Nanobody mutants against a Devosia ParB/Sulfiredoxin domain protein

The target was a ParB/Sulfiredoxin domain-containing protein from Devosia.

Target sequence: MIELPPAIEEYWYAFDWNVEALWALDLPSEAFPIDKLLWHLDVPLWELDGHRYALTPRQVLRSPYRYDKEYRRVRAASLVFPIEITRLKGRWLILDGVHRMTRAHEDGHEEIFVRKVPRKLIR

Starting nanobody (numbered sequentially, not by an antibody scheme): QVKLEESGGGLVQAGGSLRLSCAASGSITSNFAIGWFRQAPGKEREFVADIAWSGTNTYYADSVKGRFTIYRDNYKNTVYLQMNSLKPEDTAVYYCNARYRGFEGSYWGQGTQVTVSS

In silico complex, binder last:
Amino acid sequence: MIELPPAIEEYWYAFDWNVEALWALDLPSEAFPIDKLLWHLDVPLWELDGHRYALTPRQVLRSPYRYDKEYRRVRAASLVFPIEITRLKGRWLILDGVHRMTRAHEDGHEEIFVRKVPRKLIR
Amino acid sequence: QVKLEESGGGLVQAGGSLRLSCAASGSITSNFAIGWFRQAPGKEREFVADIAWSGTNTYYADSVKGRFTIYRDNYKNTVYLQMNSLKPEDTAVYYCNARYRGFEGSYWGQGTQVTVSS
Repeated sequence: MIELPPAIEEYWYAFDWNVEALWALDLPSEAFPIDKLLWHLDVPLWELDGHRYALTPRQVLRSPYRYDKEYRRVRAASLVFPIEITRLKGRWLILDGVHRMTRAHEDGHEEIFVRKVPRKLIR
Repeated sequence: QVKLEESGGGLVQAGGSLRLSCAASGSITSNFAIGWFRQAPGKEREFVADIAWSGTNTYYADSVKGRFTIYRDNYKNTVYLQMNSLKPEDTAVYYCNARYRGFEGSYWGQGTQVTVSS
């Protein structure tokens, strides 16, 4: 098992599971305040130069030319699909849709559509 | 594989209207979004609009909101972009794009030229 950087160790469950199974769940979509998700901007969730968990969404937004490949993924993320979130350790954790949340934030949205996934369905 | 074929581009005067079509074939599922990007000469490709393949959810760039309408034909595997109140700054090659919900399997058409004369 690869040892995770400390910055993301407590969030491991969200980053290593089957997104298609998540999408197949019959869960309602609802508008949700994006400010409760913005803490993800400072988590090194993305790959940099072949190194996993080395690039934060905020770094990409601050230097879009330097991180052009990842910035293009942010701008192309389709907001027609809700993101998946779950309650974990007093916060709302994104299970799928960090690029979509990052795009919605840069576009100035105060709300984003989400599906709230019960923790028991992720285990 | 997903294949996309654009049509409907052409020359139109400012204030005019044009409808782009994107015929989609292949392995398109409910987790795809179909949409449009455009690229003017010397500029970066930019998002225009998209629609969920299985639904009616849509999203528009601010620069086209209120002027462009994206929609899907229920009986054809075709997505349309109705462009009204066209401006010279809308001049670009328009690319149809199919994007999987998880970012895998992004597919592009060949593009169709739209030219808006003043």

All structures and outcomes here were computed, not measured, with each predicted complex scored at its binding interface.

The first mutant was N31R/Y59F. In the nanobody, N31 of CDR1 lay against target W23, while Y59 of CDR2 rested on target L79, R103 and H109 and hydrogen-bonded to D107 and H109. It ranked worse than the starting design, which remained the parent. R31 gained a salt bridge to target E20, but F59, lacking the hydroxyl, lost the hydrogen bonds, which may have outweighed that gain.

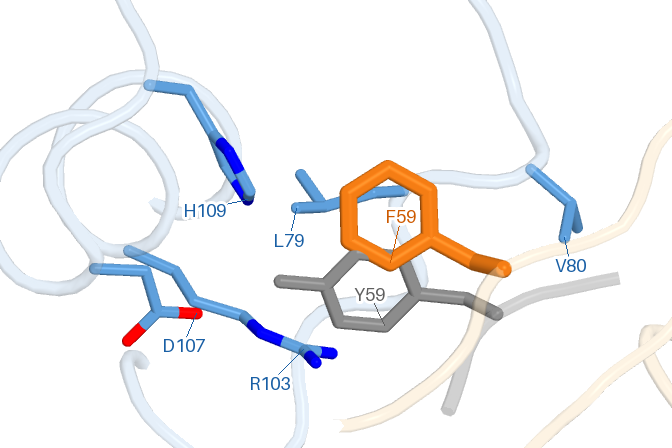
Y59F near target L79, R103, D107 and H109, with the old side chain gray, the new one orange and target residues blue. Only one of the repeated predictions is pictured each time, with dashes for its possible hydrogen bonds; the description keeps to bonds found in a majority of the models.

In F32M/R101E, F32 had only grazed target F81, whereas R101 of CDR3 had lain against target W23 and F81 and formed a salt bridge with E84. The mutant was far inferior by the score. It could not be placed reliably on the target, plausibly because glutamate turned the attraction to E84 into repulsion.

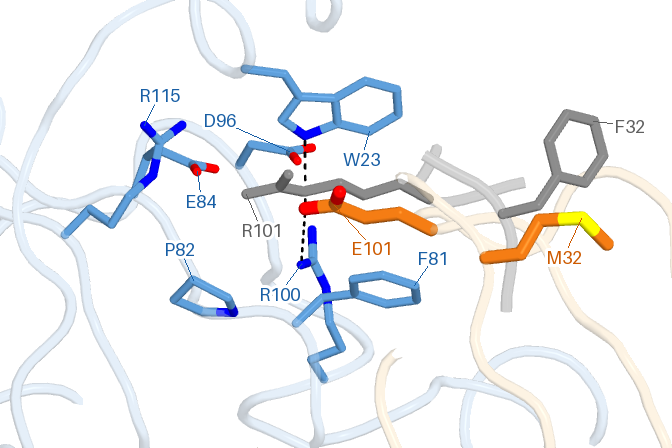
R101E and F32M with target W23, F81 and E84.

R99V/F103E altered CDR3, where R99 had leaned on target A76 and hydrogen-bonded to its backbone, and F103 had no stable contact. This mutant ranked better and became the parent. V99 only brushed the target, but E103 settled against target G97, H99 and R100, with a salt bridge to R100 and hydrogen bonds to R73, H99 and R100. An acid suits this basic patch and probably drove the gain, though the replacements were not tested separately. Nanobody Y59 meanwhile lost its bond to target D107.

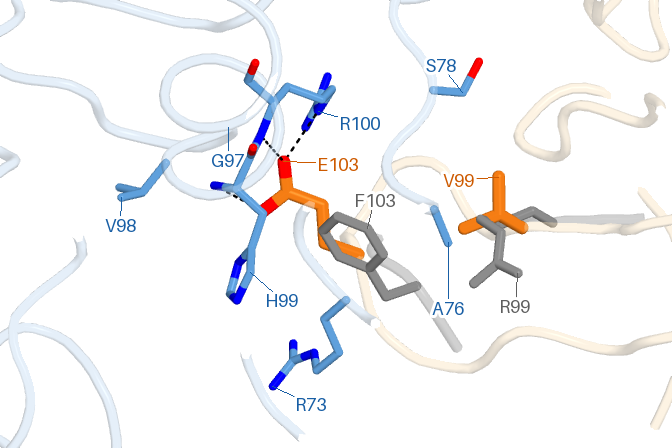
F103E and R99V with target R73, A76, H99 and R100.

D50N/E104Y replaced an acid in CDR2 that hydrogen-bonded to target S78 and one in CDR3 that skimmed target R73. It ranked far below the parent. N50 kept the bond and Y104 found no lasting partner, while nanobody E103 lost some contact with target R73 and R100. Removing negative charge near a basic surface may have been the cost.

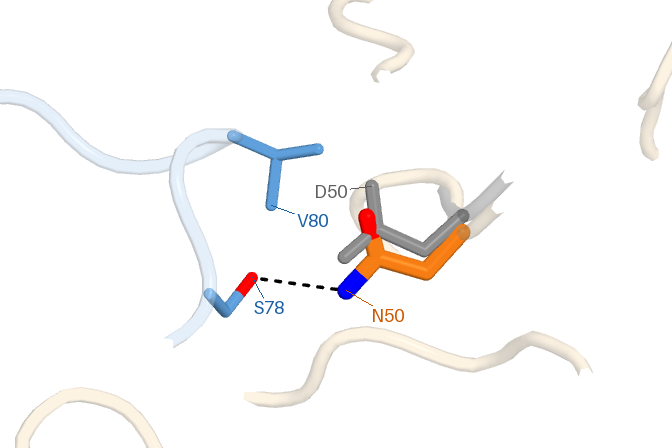
D50N beside target S78 and V80.

S30G/R101T combined a CDR1 serine at the edge of target F81 with the arginine that bridged to target E84. The result was far inferior by the score. T101 still touched W23 and F81, but a short, neutral side chain cannot form the salt bridge, the likeliest reason for the drop.

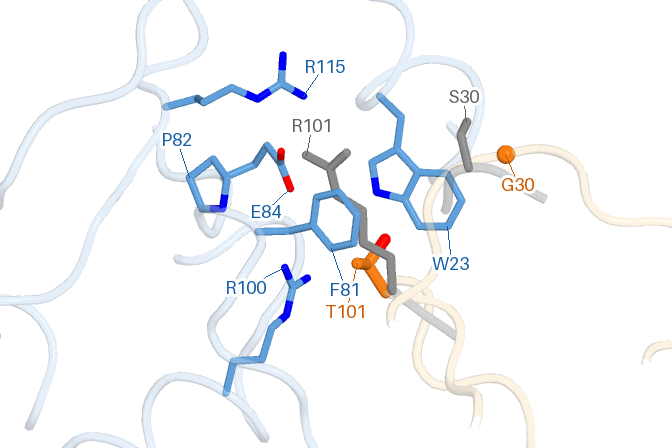
R101T and S30G with target W23, F81 and E84.

Before Y59D/S106R, Y59 rested on target L79 and hydrogen-bonded to H109, and S106 of CDR3 just reached target A76. The mutant ranked far worse, even though D59 formed a salt bridge with target R103 and R106 bonded to the A76 backbone. The lost ring and H109 bond, or added positive charge near target arginines, could have been responsible.

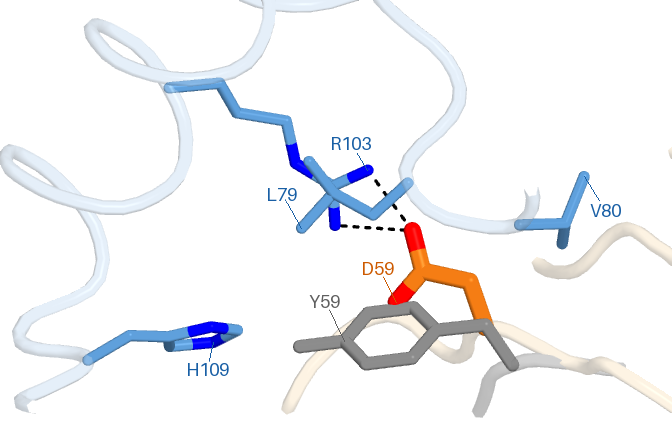
Y59D near target L79, R103 and H109.

N97S/S106D changed two CDR3 residues in marginal contact with target A76. It ranked level with the parent, which was kept. Neither new side chain held a contact, suggesting that the old ones had contributed little.

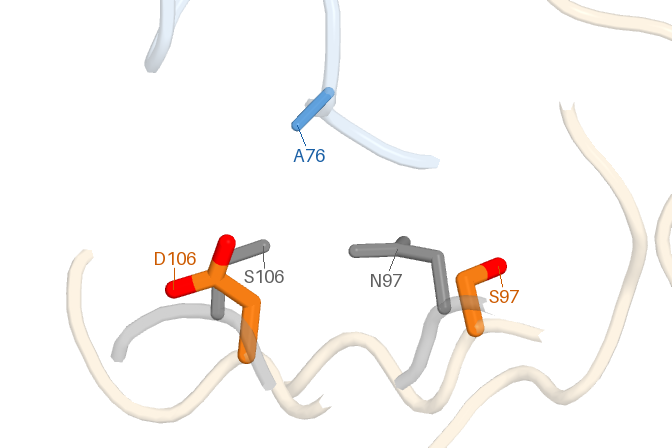
S106D and N97S near target A76.

F32N/Y59F replaced the phenylalanine bordering target F81 and the tyrosine bonded to target H109. The score was about the same, and the parent stayed. N32 remained peripheral, and F59 lay against L79 and H109. The ring appeared sufficient here, perhaps because this parent, unlike the starting design, had no bond to target D107 to lose.

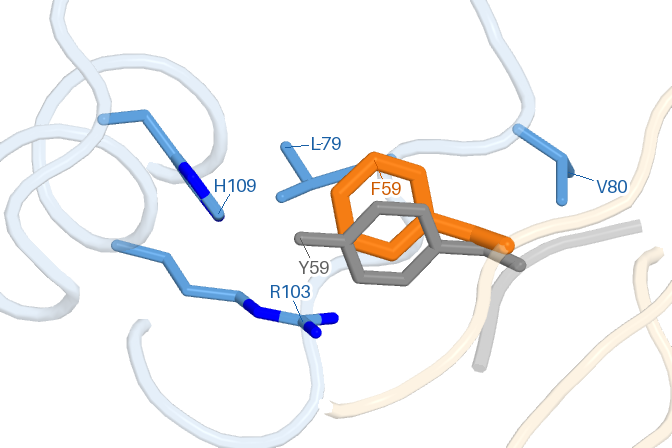
Y59F near target L79 and H109.

In T58P/G102A, T58 of CDR2 had grazed target V80, and G102 of CDR3 had grazed target W23 and D96. The ranking hardly moved, so neither replacement was kept. P58 made no stable contact and A102 settled against W23, a gain possibly offset by nanobody E103 losing its hydrogen bonds to target H99.

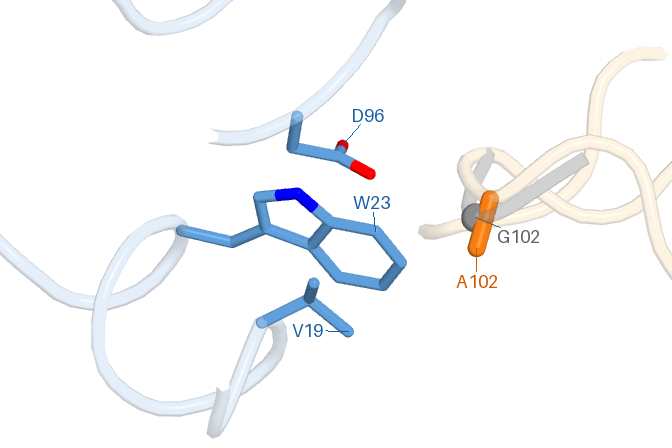
G102A near target V19, W23 and D96.

A52D/R101F changed a CDR2 alanine lying against target F81, together with the arginine that spanned W23, F81 and E84. It proved far inferior by the score, and no dependable complex was predicted. Phenylalanine could not pair with E84, and aspartate would have put a charge against a hydrophobic ring; either might have been enough.

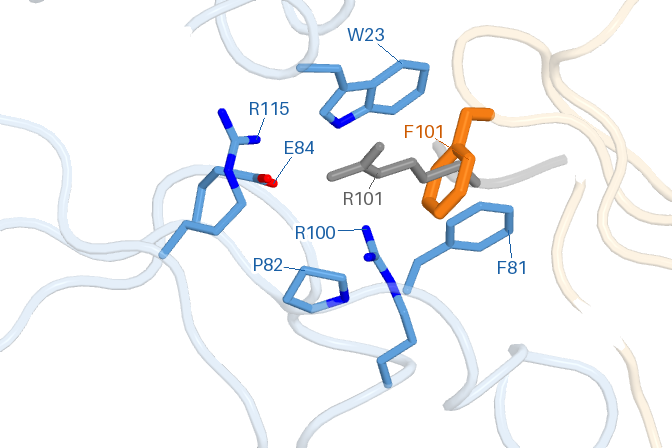
R101F laid onto the parent's pose, near target W23, F81 and E84.

R101L/E103F replaced the CDR3 residues that formed salt bridges with target E84 and R100, respectively. This mutant ranked far worse, with its position on the target left uncertain. Hydrophobic side chains could supply neither charge pair. Since the starting design had docked with F103, losing R101 was probably an important part of the damage.

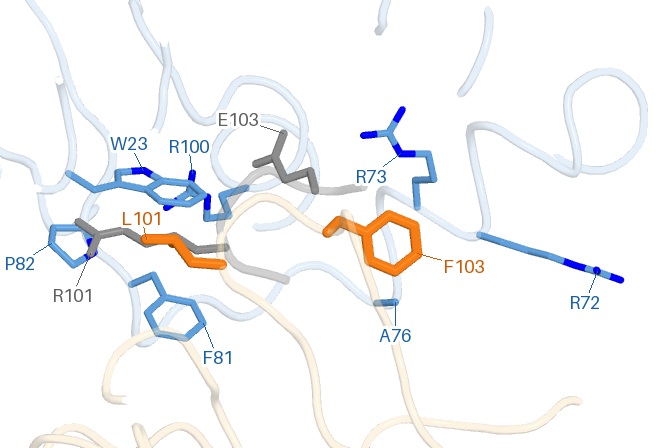
E103F and R101L with target W23, R73, F81 and R100.

D50Y/E104D exchanged the hydrogen-bond partner of target S78 and shortened the acid at the fringe of target R73. It fell far behind the parent by the score and gave no reliable binding geometry. E104D conserved the charge, so the bulky, neutral tyrosine near S78 was the stronger suspect.

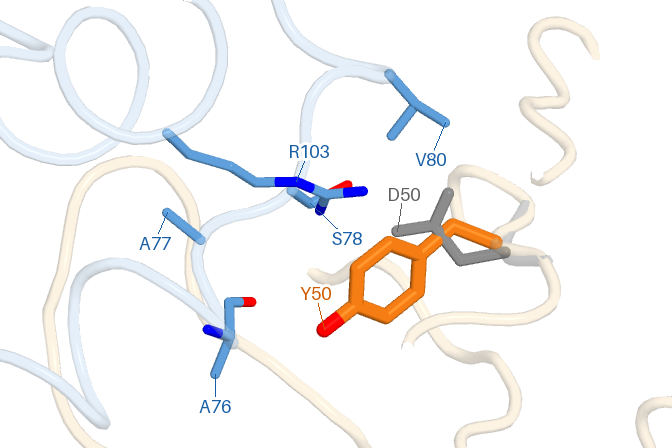
D50Y laid onto the parent's pose, near target A76, S78 and V80.

R101Y/E104Y put tyrosines in place of the arginine paired with target E84 and the glutamate skimming target R73. The pair ranked far worse. Y104 hydrogen-bonded to target D96, but Y101 retained only W23, giving up F81 and E84, and nanobody Y100 slipped off W23. Losing the arginine probably mattered again, although E104Y may have shared the blame.

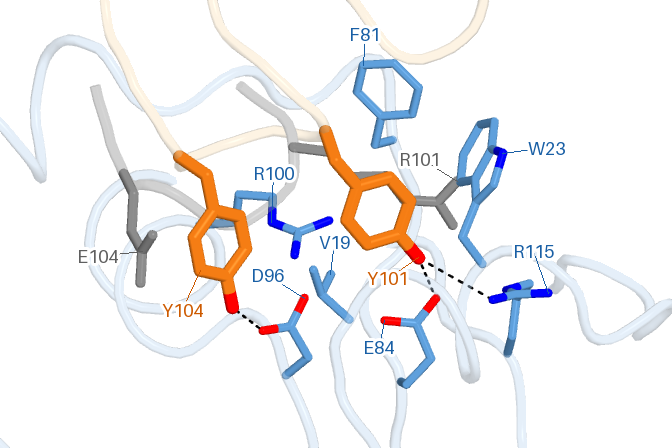
R101Y and E104Y with target W23, F81, E84 and D96.

F32Y/E104D involved residues that lightly touched target F81 and R73, respectively. The mutant scored on a par with the parent and was not kept. Y32 stayed marginal and D104 had no lasting contact. This tolerance of E104D pointed further to D50Y as the cause of the earlier drop.

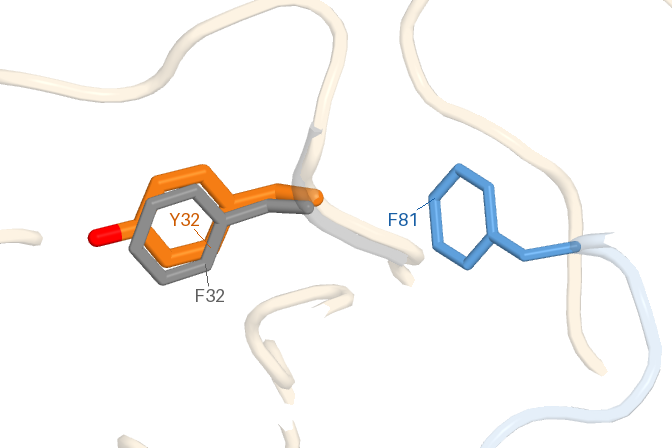
F32Y beside target F81.

G102S/G105E replaced two CDR3 glycines, the first brushing target W23 and D96 and the second without a stable contact. It was superior by the score and became the parent. S102 lay against W23, and nanobody E103 gained contact with target A77 while losing G97. E105 found no partner, and alanine at 102 had also reached W23 without a gain, so contacts alone did not explain the result. A stiffer loop or added negative charge may have helped.

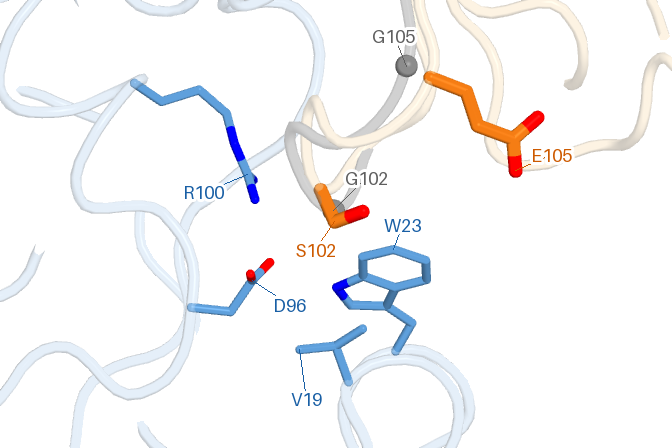
G102S and G105E with target W23, D96 and R100.

N57F/S102V enlarged a CDR2 residue resting on target V80 and the serine against target W23. This one ranked worse. V102 touched target V19 as well as W23, but F57 nearly lost V80. The ring may have fitted poorly, or the branched valine may have strained the loop.

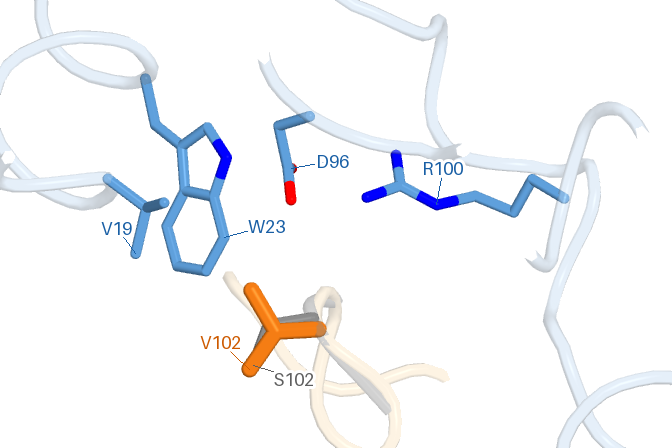
S102V near target V19 and W23.

In S30P/I51E, S30 had been in slight contact with target F81, and I51 of CDR2 with target V80. The ranking was essentially unchanged, and the parent was retained. Both new residues remained just as peripheral, which likely explained the tolerance.

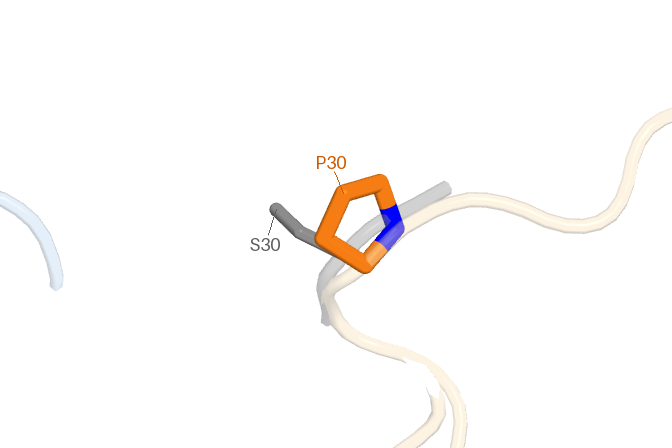
S30P, with no target residue close enough to be drawn.

The best design overall carried R99V/G102S/F103E/G105E. It ranked far better than the starting nanobody, and its interface was predicted with confidence.

Final sequence: QVKLEESGGGLVQAGGSLRLSCAASGSITSNFAIGWFRQAPGKEREFVADIAWSGTNTYYADSVKGRFTIYRDNYKNTVYLQMNSLKPEDTAVYYCNAVYRSEEESYWGQGTQVTVSS

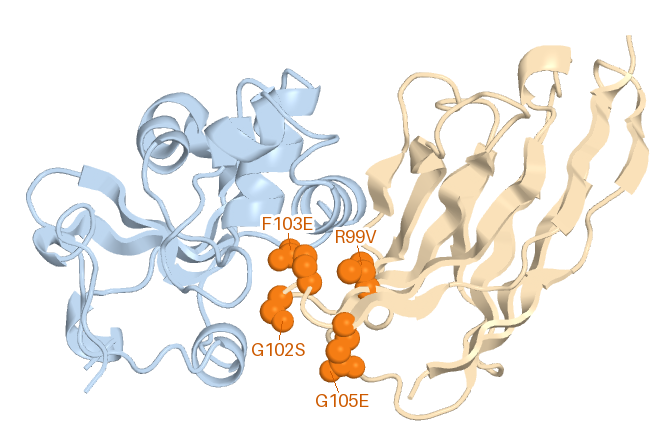
The final complex, with the target pale blue, the nanobody pale orange and the side chains that differ from the start as orange spheres.

The predictions favored a CDR3 that matched charges on the target while covering its aromatic residues. Nanobody position 101 called for arginine, long enough to lie along target W23 and F81 and pair with E84; every mutant that replaced it ranked far worse, though each carried a second replacement. Position 103 favored glutamate against target H99 and R100, and position 102 suited a small residue beside W23. Nanobody Y100, which was never varied, bonded to target E20 and also rested on W23.

In CDR2, the predictions favored aspartate at 50 for target S78, the existing alanine at 52 and asparagine at 57 near target V80 and F81, and an aromatic ring at 59 over target L79 and H109. Nanobody positions 30, 32, 51, 58 and 97 appeared tolerant of the replacements tried. They argued against bulk at 50 or 57, tyrosine at 104, and giving up an established contact for a new salt bridge elsewhere.